Interviewer: The target is a DSBA-like thioredoxin domain-containing protein from Flavobacteriaceae: MKKHKVTYYYDALCGWCYGFSPVIEKIYHKYKDMIDFEVVSGGLFLGDRVGAINDIAPYIKAGAYKTVEERTGTKFGEKFINESLEHNTMVLNSLPPAIALCVVKENYPEKEMAFAAMLHKAIYVDGVNPDDIANFSNYAQKLDINLDDFNTKIRDPKYVKIAKEEFATVASDGVRGYPATLLKNGEDRILLSNGYVDFEVLDHKLNQLI

The starting design is a 72-residue minibinder: GIVILLHIRTKSQIKFEKADDEVYDLLKSYGLYPPVQINLVETTEYYEVIVYGQVSEEVLKKILEIKEKYQD

In silico complex, binder last:
């Protein structure tokens, strides 16, 4: 166990987390030999917030995705824009991608950060419907995760329980928005970033504290 | 309700934190958080609070008062 740990609070369906993914991935690759990293799913679209993208989150089509592009430089894919948004065919449901990430975190921990980013690409580039967990199997396979093992494990009810425990952890940690990063050193906890943060800003903060 | 996409931008970390807290408290007091979203941005040059959602005219007026108070 390394002395310091960074916990990244995110959701696969958070557009600002998609825009932040290049920043946190670059931080991860720079610091992974010195500090531990964990990705925790917050559960942005659960319960009565599950539904068709334009019914639940009409602000996305209205312009919020373009704000993410402008502020971060990250681009949403044409399949997402021209199919999912245009035809309202994507069902926002944070539970299936959170379960899929929990499978990867437990069984393929070295791939955790990459898979968290891959879920964004499935959703926001390729327009994959996140409501069906089986849709993520090919994305796991792109990271050299055994397809039969992944398909078996995403059906294990253990991971539903683990994902719901993650949702509760975010709430108890006082995180009220995504993305967010927390630096831990024993009992000490420091909020490193709250929202989207440029790489230079986050890198400077982290370097000063470790 | 009115669909909003509002931005509060400042170079002051203190104003940014206060704007975030005041918008959050306002939305919570109306039972609007969720579904109204607060997204935060920090760059090398500025801080920004971004508010997306659907609100009443009364709430919009109050958010605009917060924006006037804290925007550079």

Where do they meet?

Designer: The binder's second strand runs along a target loop, with binder L40 and E42 making backbone hydrogen bonds to target Y196, and E42 also to D198. Binder N39, V41, I50 and Y52 gather around target W16, while Q37 and Y52 lie against target Y59. Salt bridges join binder D20 and D21 to target R176, E42 to K205, and E48 to R71. All structures and outcomes here are model predictions, untested by experiment.

Interviewer: Each design builds on the best so far, the parent. What happens with Y33F?

Designer: Y33, in a binder loop, hydrogen-bonds to the backbone of target R176. Predicted affinity is about the same with phenylalanine. Lacking the hydroxyl, F33 only grazes R176, so that bond seems to contribute little. The parent stays.

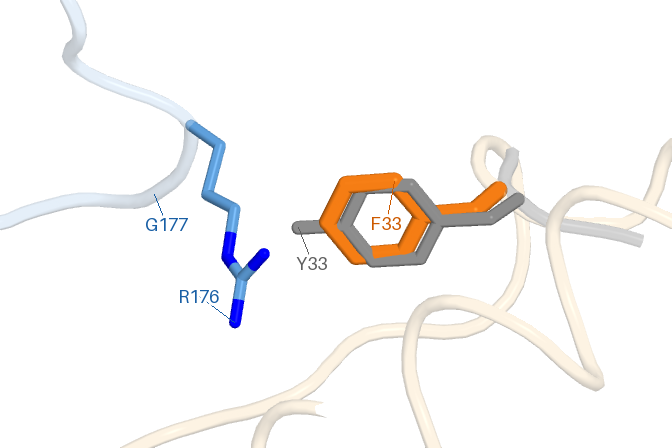
Y33F near target R176 and G177, with the old side chain gray, the new one orange and target residues blue. Here and below, any dashes link polar atoms that lie close in one sampled model; some don't hold up in repeat predictions, and the text doesn't count them.

Interviewer: What about E42A+E48A?

Designer: Besides its backbone bonds, binder E42 rests on target V201 and pairs with K205, while E48, on the third strand, pairs with target R71. The result is a large predicted loss, and the design is dropped. No reliable binding arrangement emerges. Removing both salt bridges may be responsible, though neither substitution can be blamed individually.

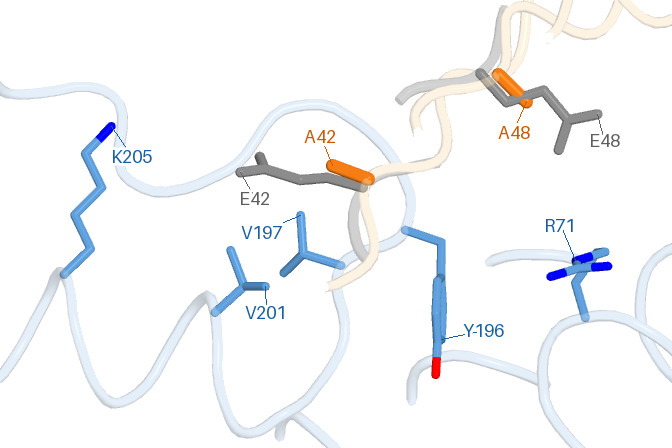
E42A+E48A with target R71, Y196, V197, V201 and K205.

Interviewer: How does L40H fare?

Designer: Binder L40 lies against target N194 and bonds to the Y196 backbone. Predicted affinity hardly moves, so leucine stays. Histidine keeps both contacts, while binder N39 gains a hydrogen bond to target W16 and binder V41 reaches target R71. The backbone pairing evidently accommodates this more polar side chain.

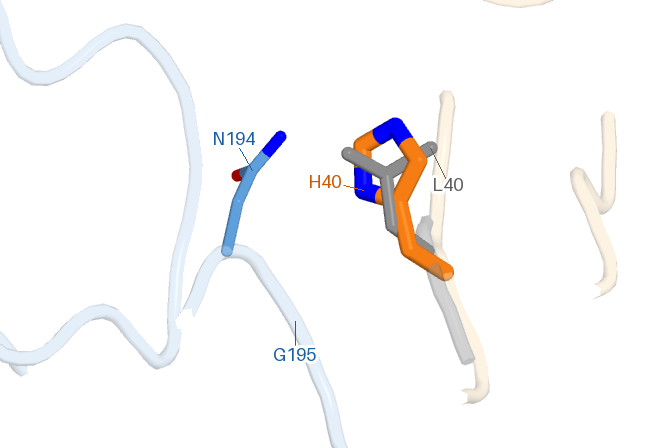
L40H beside target N194 and G195.

Interviewer: And Y52L, on the third strand?

Designer: Binder Y52 hydrogen-bonds to target W16 and sits against Y59 and A64. The prediction is level with the parent, which is retained. Leucine keeps only the Y59 contact, and binder N39 picks up a hydrogen bond to W16. The tyrosine looks less necessary than its contacts suggest.

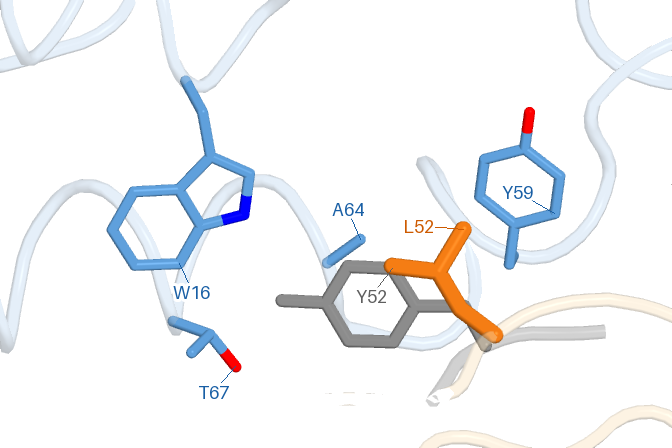
Y52L among target W16, Y59, A64 and T67.

Interviewer: What does H7P do?

Designer: H7, on the binder's first strand, only brushes target T67 and R71. Proline brings a predicted gain, and this design becomes the parent. P7 itself scarcely meets R71, but binder E48 now packs against that arginine and N39 hydrogen-bonds to target W16, while binder V41 loses contact with target Y196. Proline restricts the backbone and often disrupts strands; here it may adjust how the neighboring strands sit.

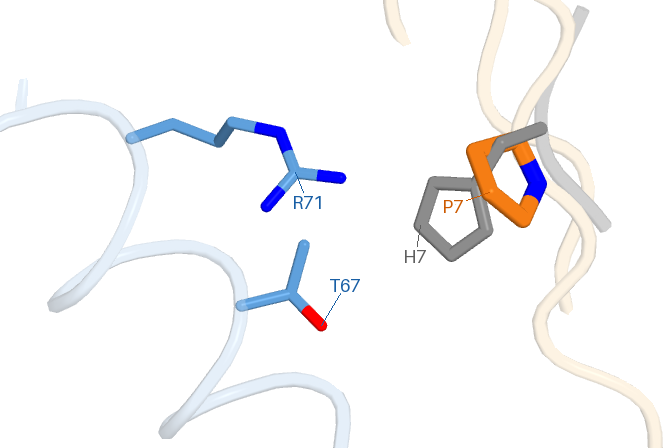
H7P near target T67 and R71.

Interviewer: What comes of R9V?

Designer: Binder R9, also on the first strand, puts a positive charge close to target R71. There is no appreciable change in predicted affinity, and valine is not adopted. It makes no lasting target contact, and binder Y52 loses its packing against target W16. Relieving the charge repulsion appears insufficient in this case.

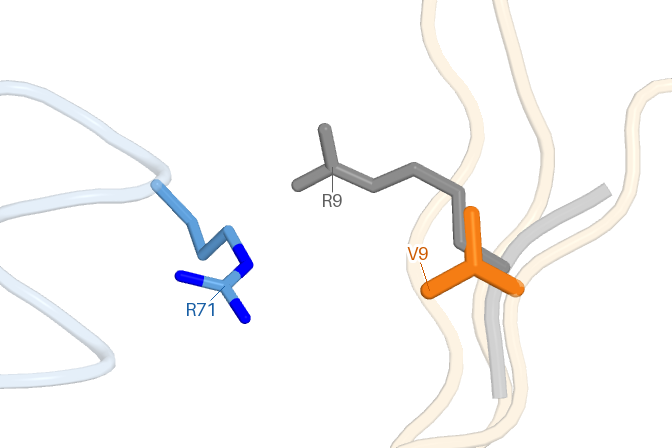
R9V near target R71.

Interviewer: And V3L+R9L?

Designer: Binder V3, on the same strand, touches target Y59, and R9 still sits near target R71. Predicted affinity increases, and both substitutions enter the parent. The longer L3 reaches target P58 as well as Y59, whereas L9 has no persistent contact. Extra hydrophobic packing at position 3 is a plausible reason, but neither leucine is examined alone.

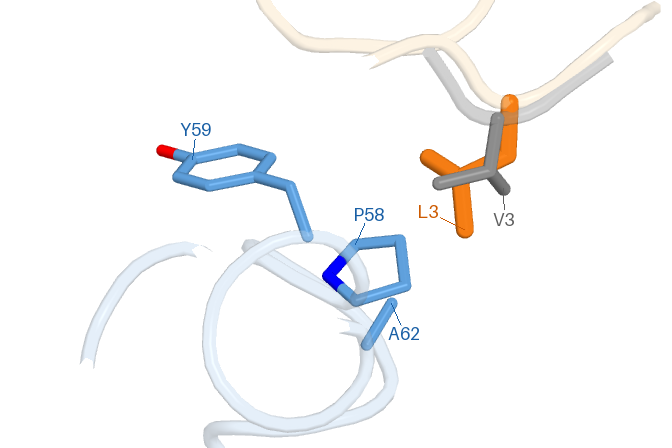
V3L with target P58, Y59 and A62.

Interviewer: How does Y33F behave on this parent?

Designer: Binder Y33 still bonds to the backbone of target R176. The substitution is again neutral in the prediction, and tyrosine remains. F33 makes only glancing contact with R176, so the hydroxyl seems dispensable in both backgrounds.

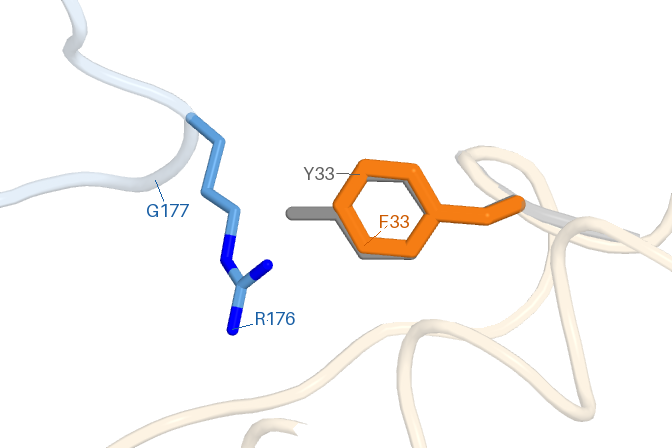
Y33F beside target R176 and G177.

Interviewer: What about T44V?

Designer: T44, in the binder loop after the second strand, leans on target E200. Predicted affinity holds steady, leaving the parent in place. V44 trades that contact for a backbone hydrogen bond to target D198. Valine's side chain cannot hydrogen-bond, so this suggests a small loop adjustment with little net value.

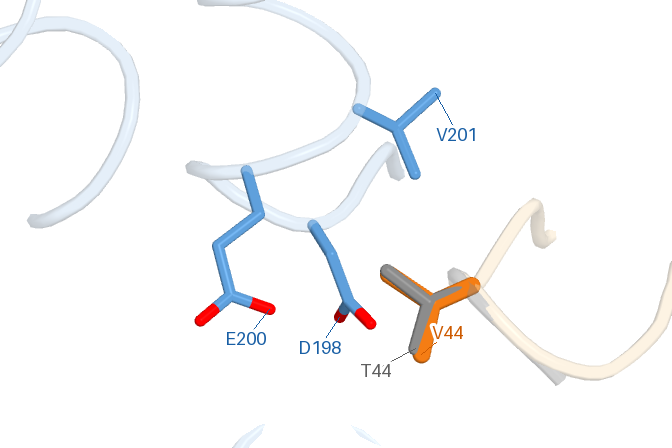
T44V with target D198, E200 and V201.

Interviewer: And Q37M, on the second strand?

Designer: Binder Q37 lies against target Y59. Neither a gain nor a loss is predicted, so glutamine stays. Methionine touches the same ring, which suggests that a flexible side chain of similar reach serves without the amide.

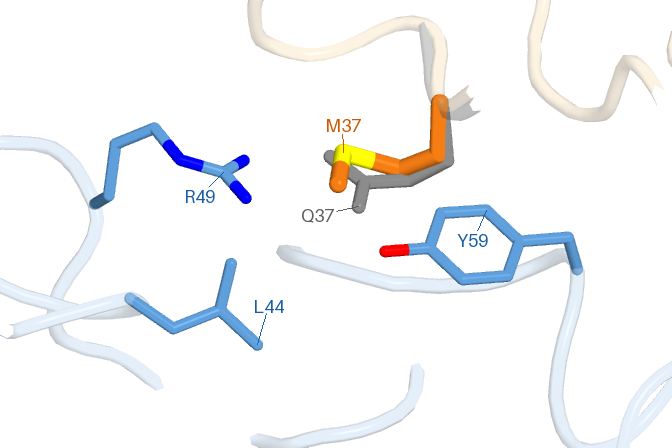
Q37M among target L44, R49 and Y59.

Interviewer: What happens with Y24W?

Designer: Y24, on the binder's first helix, rests against target R176. The design matches the parent in predicted affinity and is not kept. Tryptophan rests there too. Aromatic faces generally suit arginine, and the larger ring apparently adds little.

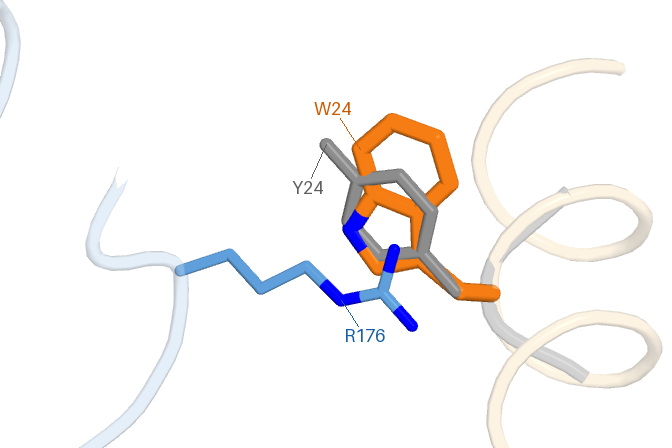
Y24W beside target R176.

Interviewer: How about Y52I?

Designer: Binder Y52 has its hydrogen bond to target W16 and its contacts with Y59 and A64. Predicted affinity is essentially unchanged, and so the parent stands. Isoleucine retains only Y59, while binder L3 and L5 lose contact with target P58 and G63, respectively. As with leucine, the tyrosine's additional contacts seem to offer little net benefit.

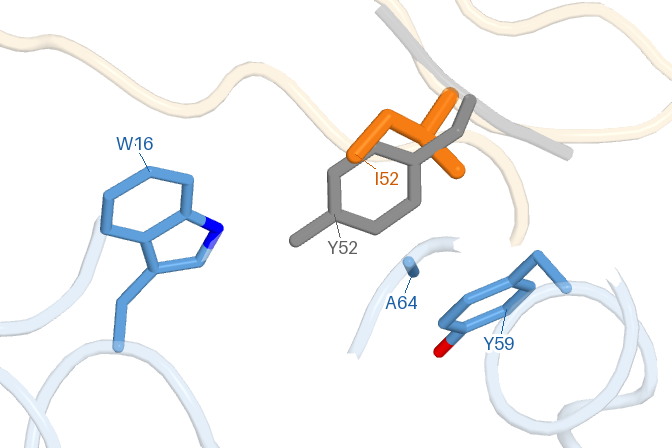
Y52I with target W16, Y59 and A64.

Interviewer: And P35A?

Designer: P35, in a binder loop, just skims target R49 and Y59. Alanine makes no real difference to the prediction and is not carried forward. It skims the same residues, so proline's rigidity seems unnecessary here.

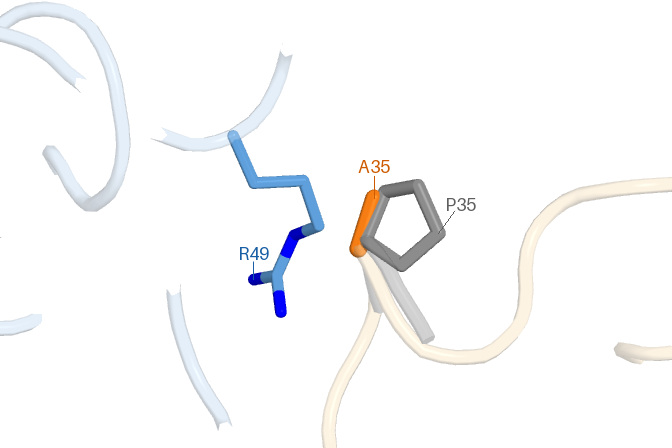
P35A near target R49.

Interviewer: What does V41W+Y52W do?

Designer: Binder V41 packs against target W16, and Y52 contacts W16, Y59 and A64. Predicted affinity decreases sharply, and the pair is discarded. Yet W41 touches target W16, R71, T72 and Y196, and W52 touches W16, Y59, A64 and T67. Packing is lost between binder L3 and target P58, and between binder E48 and target R71. The bulky rings may crowd the area around W16, though either could be the main cause.

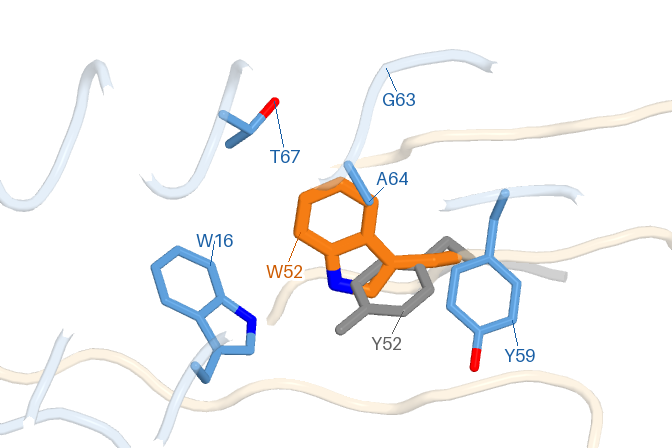
Y52W among target W16, Y59, G63, A64 and T67.

Interviewer: What about Q37E+E48L?

Designer: Binder Q37 touches target Y59, and E48 both packs and forms a salt bridge with target R71. The pair leaves predicted affinity about where it is, and the parent stays. E37 adds a hydrogen bond to Y59, and L48 keeps the packing on R71. Binder Y46 now hydrogen-bonds to R71, and the T44 backbone to target D198. These bonds may offset the missing salt bridge, or that bridge may matter little.

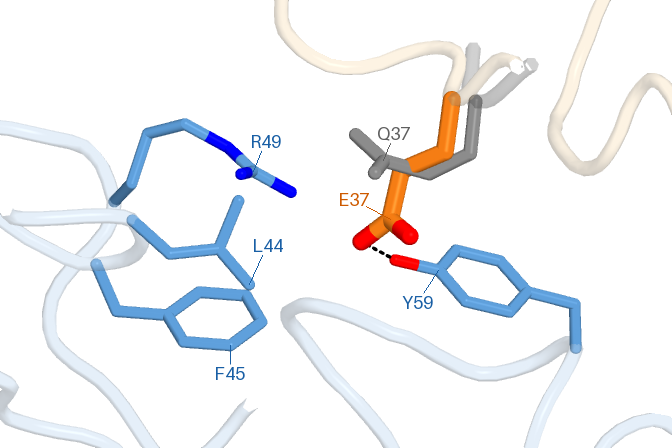
Q37E with target L44, F45, R49 and Y59.

Interviewer: And L40F?

Designer: Binder L40 contacts target N194 and pairs with the Y196 backbone. Phenylalanine gives a predicted loss, so leucine is retained. F40 keeps both contacts and adds target G195; binder V41 reaches target R71, while binder L3 leaves target P58. Since histidine is tolerated on the starting design, a ring alone is unlikely to be the problem. The larger phenyl group may shift the binder unfavorably.

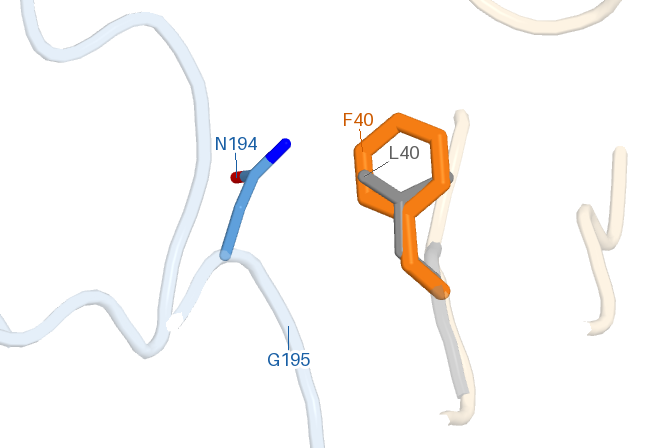
L40F beside target N194 and G195.

Interviewer: How does Q37M+E42Q fare?

Designer: Binder Q37 touches target Y59, while E42 has its backbone bonds, contacts with target V197 and V201, and the K205 salt bridge. Predicted affinity is comparable to the parent's, and neither substitution is kept. M37 stays on Y59. Q42 preserves the backbone bonds and the V201 contact but loses V197 and the salt bridge. With Q37M neutral alone, the charge at position 42 appears dispensable here.

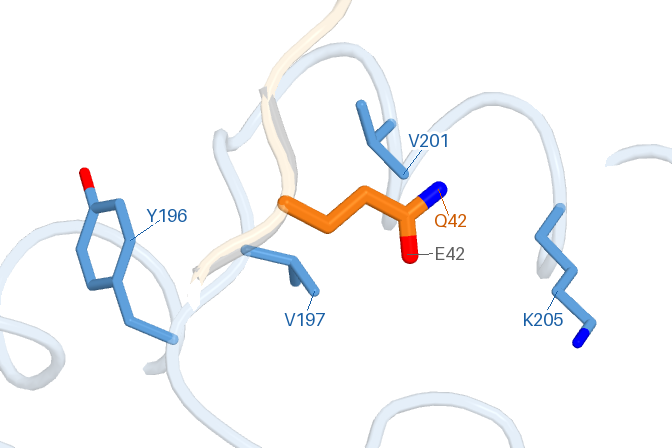
E42Q with target Y196, V197, V201 and K205.

Interviewer: What happens with Y52S?

Designer: Binder Y52 hydrogen-bonds to target W16 and lies against Y59 and A64. Serine yields a predicted gain and joins the parent. It keeps only the Y59 contact, as the neutral leucine and isoleucine do, so contacts alone do not explain the result. Perhaps a much smaller side chain lets the surrounding surfaces settle together more easily.

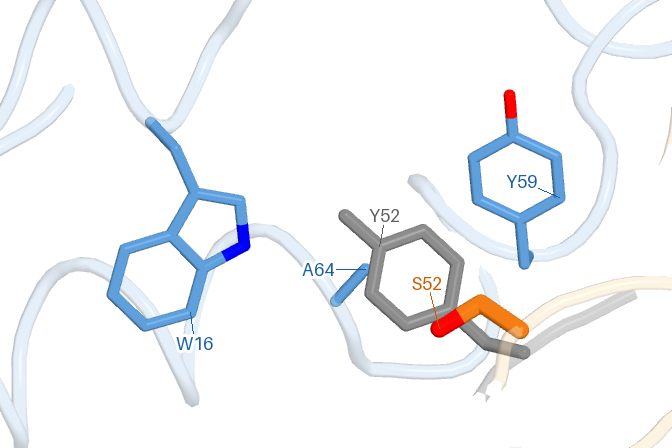
Y52S with target W16, Y59 and A64.

Interviewer: Which design is best overall?

Designer: The one carrying V3L+H7P+R9L+Y52S, with a large predicted gain over the start and a confidently modelled interface. Its sequence is: GILILLPILTKSQIKFEKADDEVYDLLKSYGLYPPVQINLVETTEYYEVIVSGQVSEEVLKKILEIKEKYQD

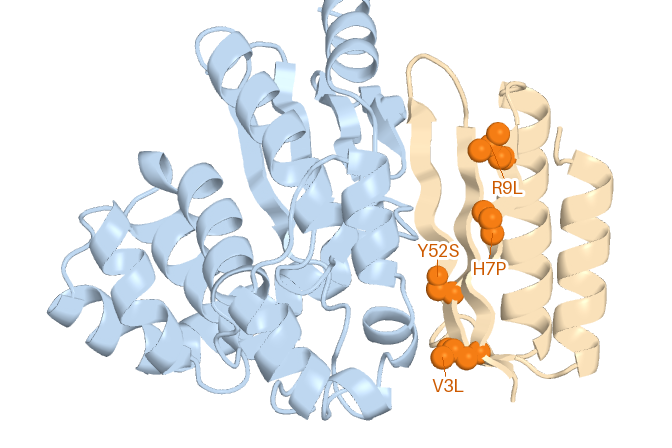
The final complex, with the target pale blue, the binder pale orange and the side chains of V3L+H7P+R9L+Y52S as orange spheres.

Interviewer: So what does this target want from a binder?

Designer: The predictions favor a strand whose backbone, at binder positions 40 and 42, pairs with target Y196 and D198, with modestly sized N39, V41 and I50 around target W16. They favor hydrophobic L3 and L5 against the target's P58 to A64 stretch, proline at 7, and a small serine at 52. Leucine at 9 accompanies L3, with no separate benefit established. Target R176 is met by acidic D20 and D21, which are never varied, and by an aromatic residue at 24.

Position 37 accepts glutamine or methionine against target Y59. The charges at 42 and 48 can each go in designs that keep packing there, but the predictions disfavor cutting both to alanine. They also disfavor phenylalanine at 40 and tryptophans together at 41 and 52, even though those larger side chains touch more of the target.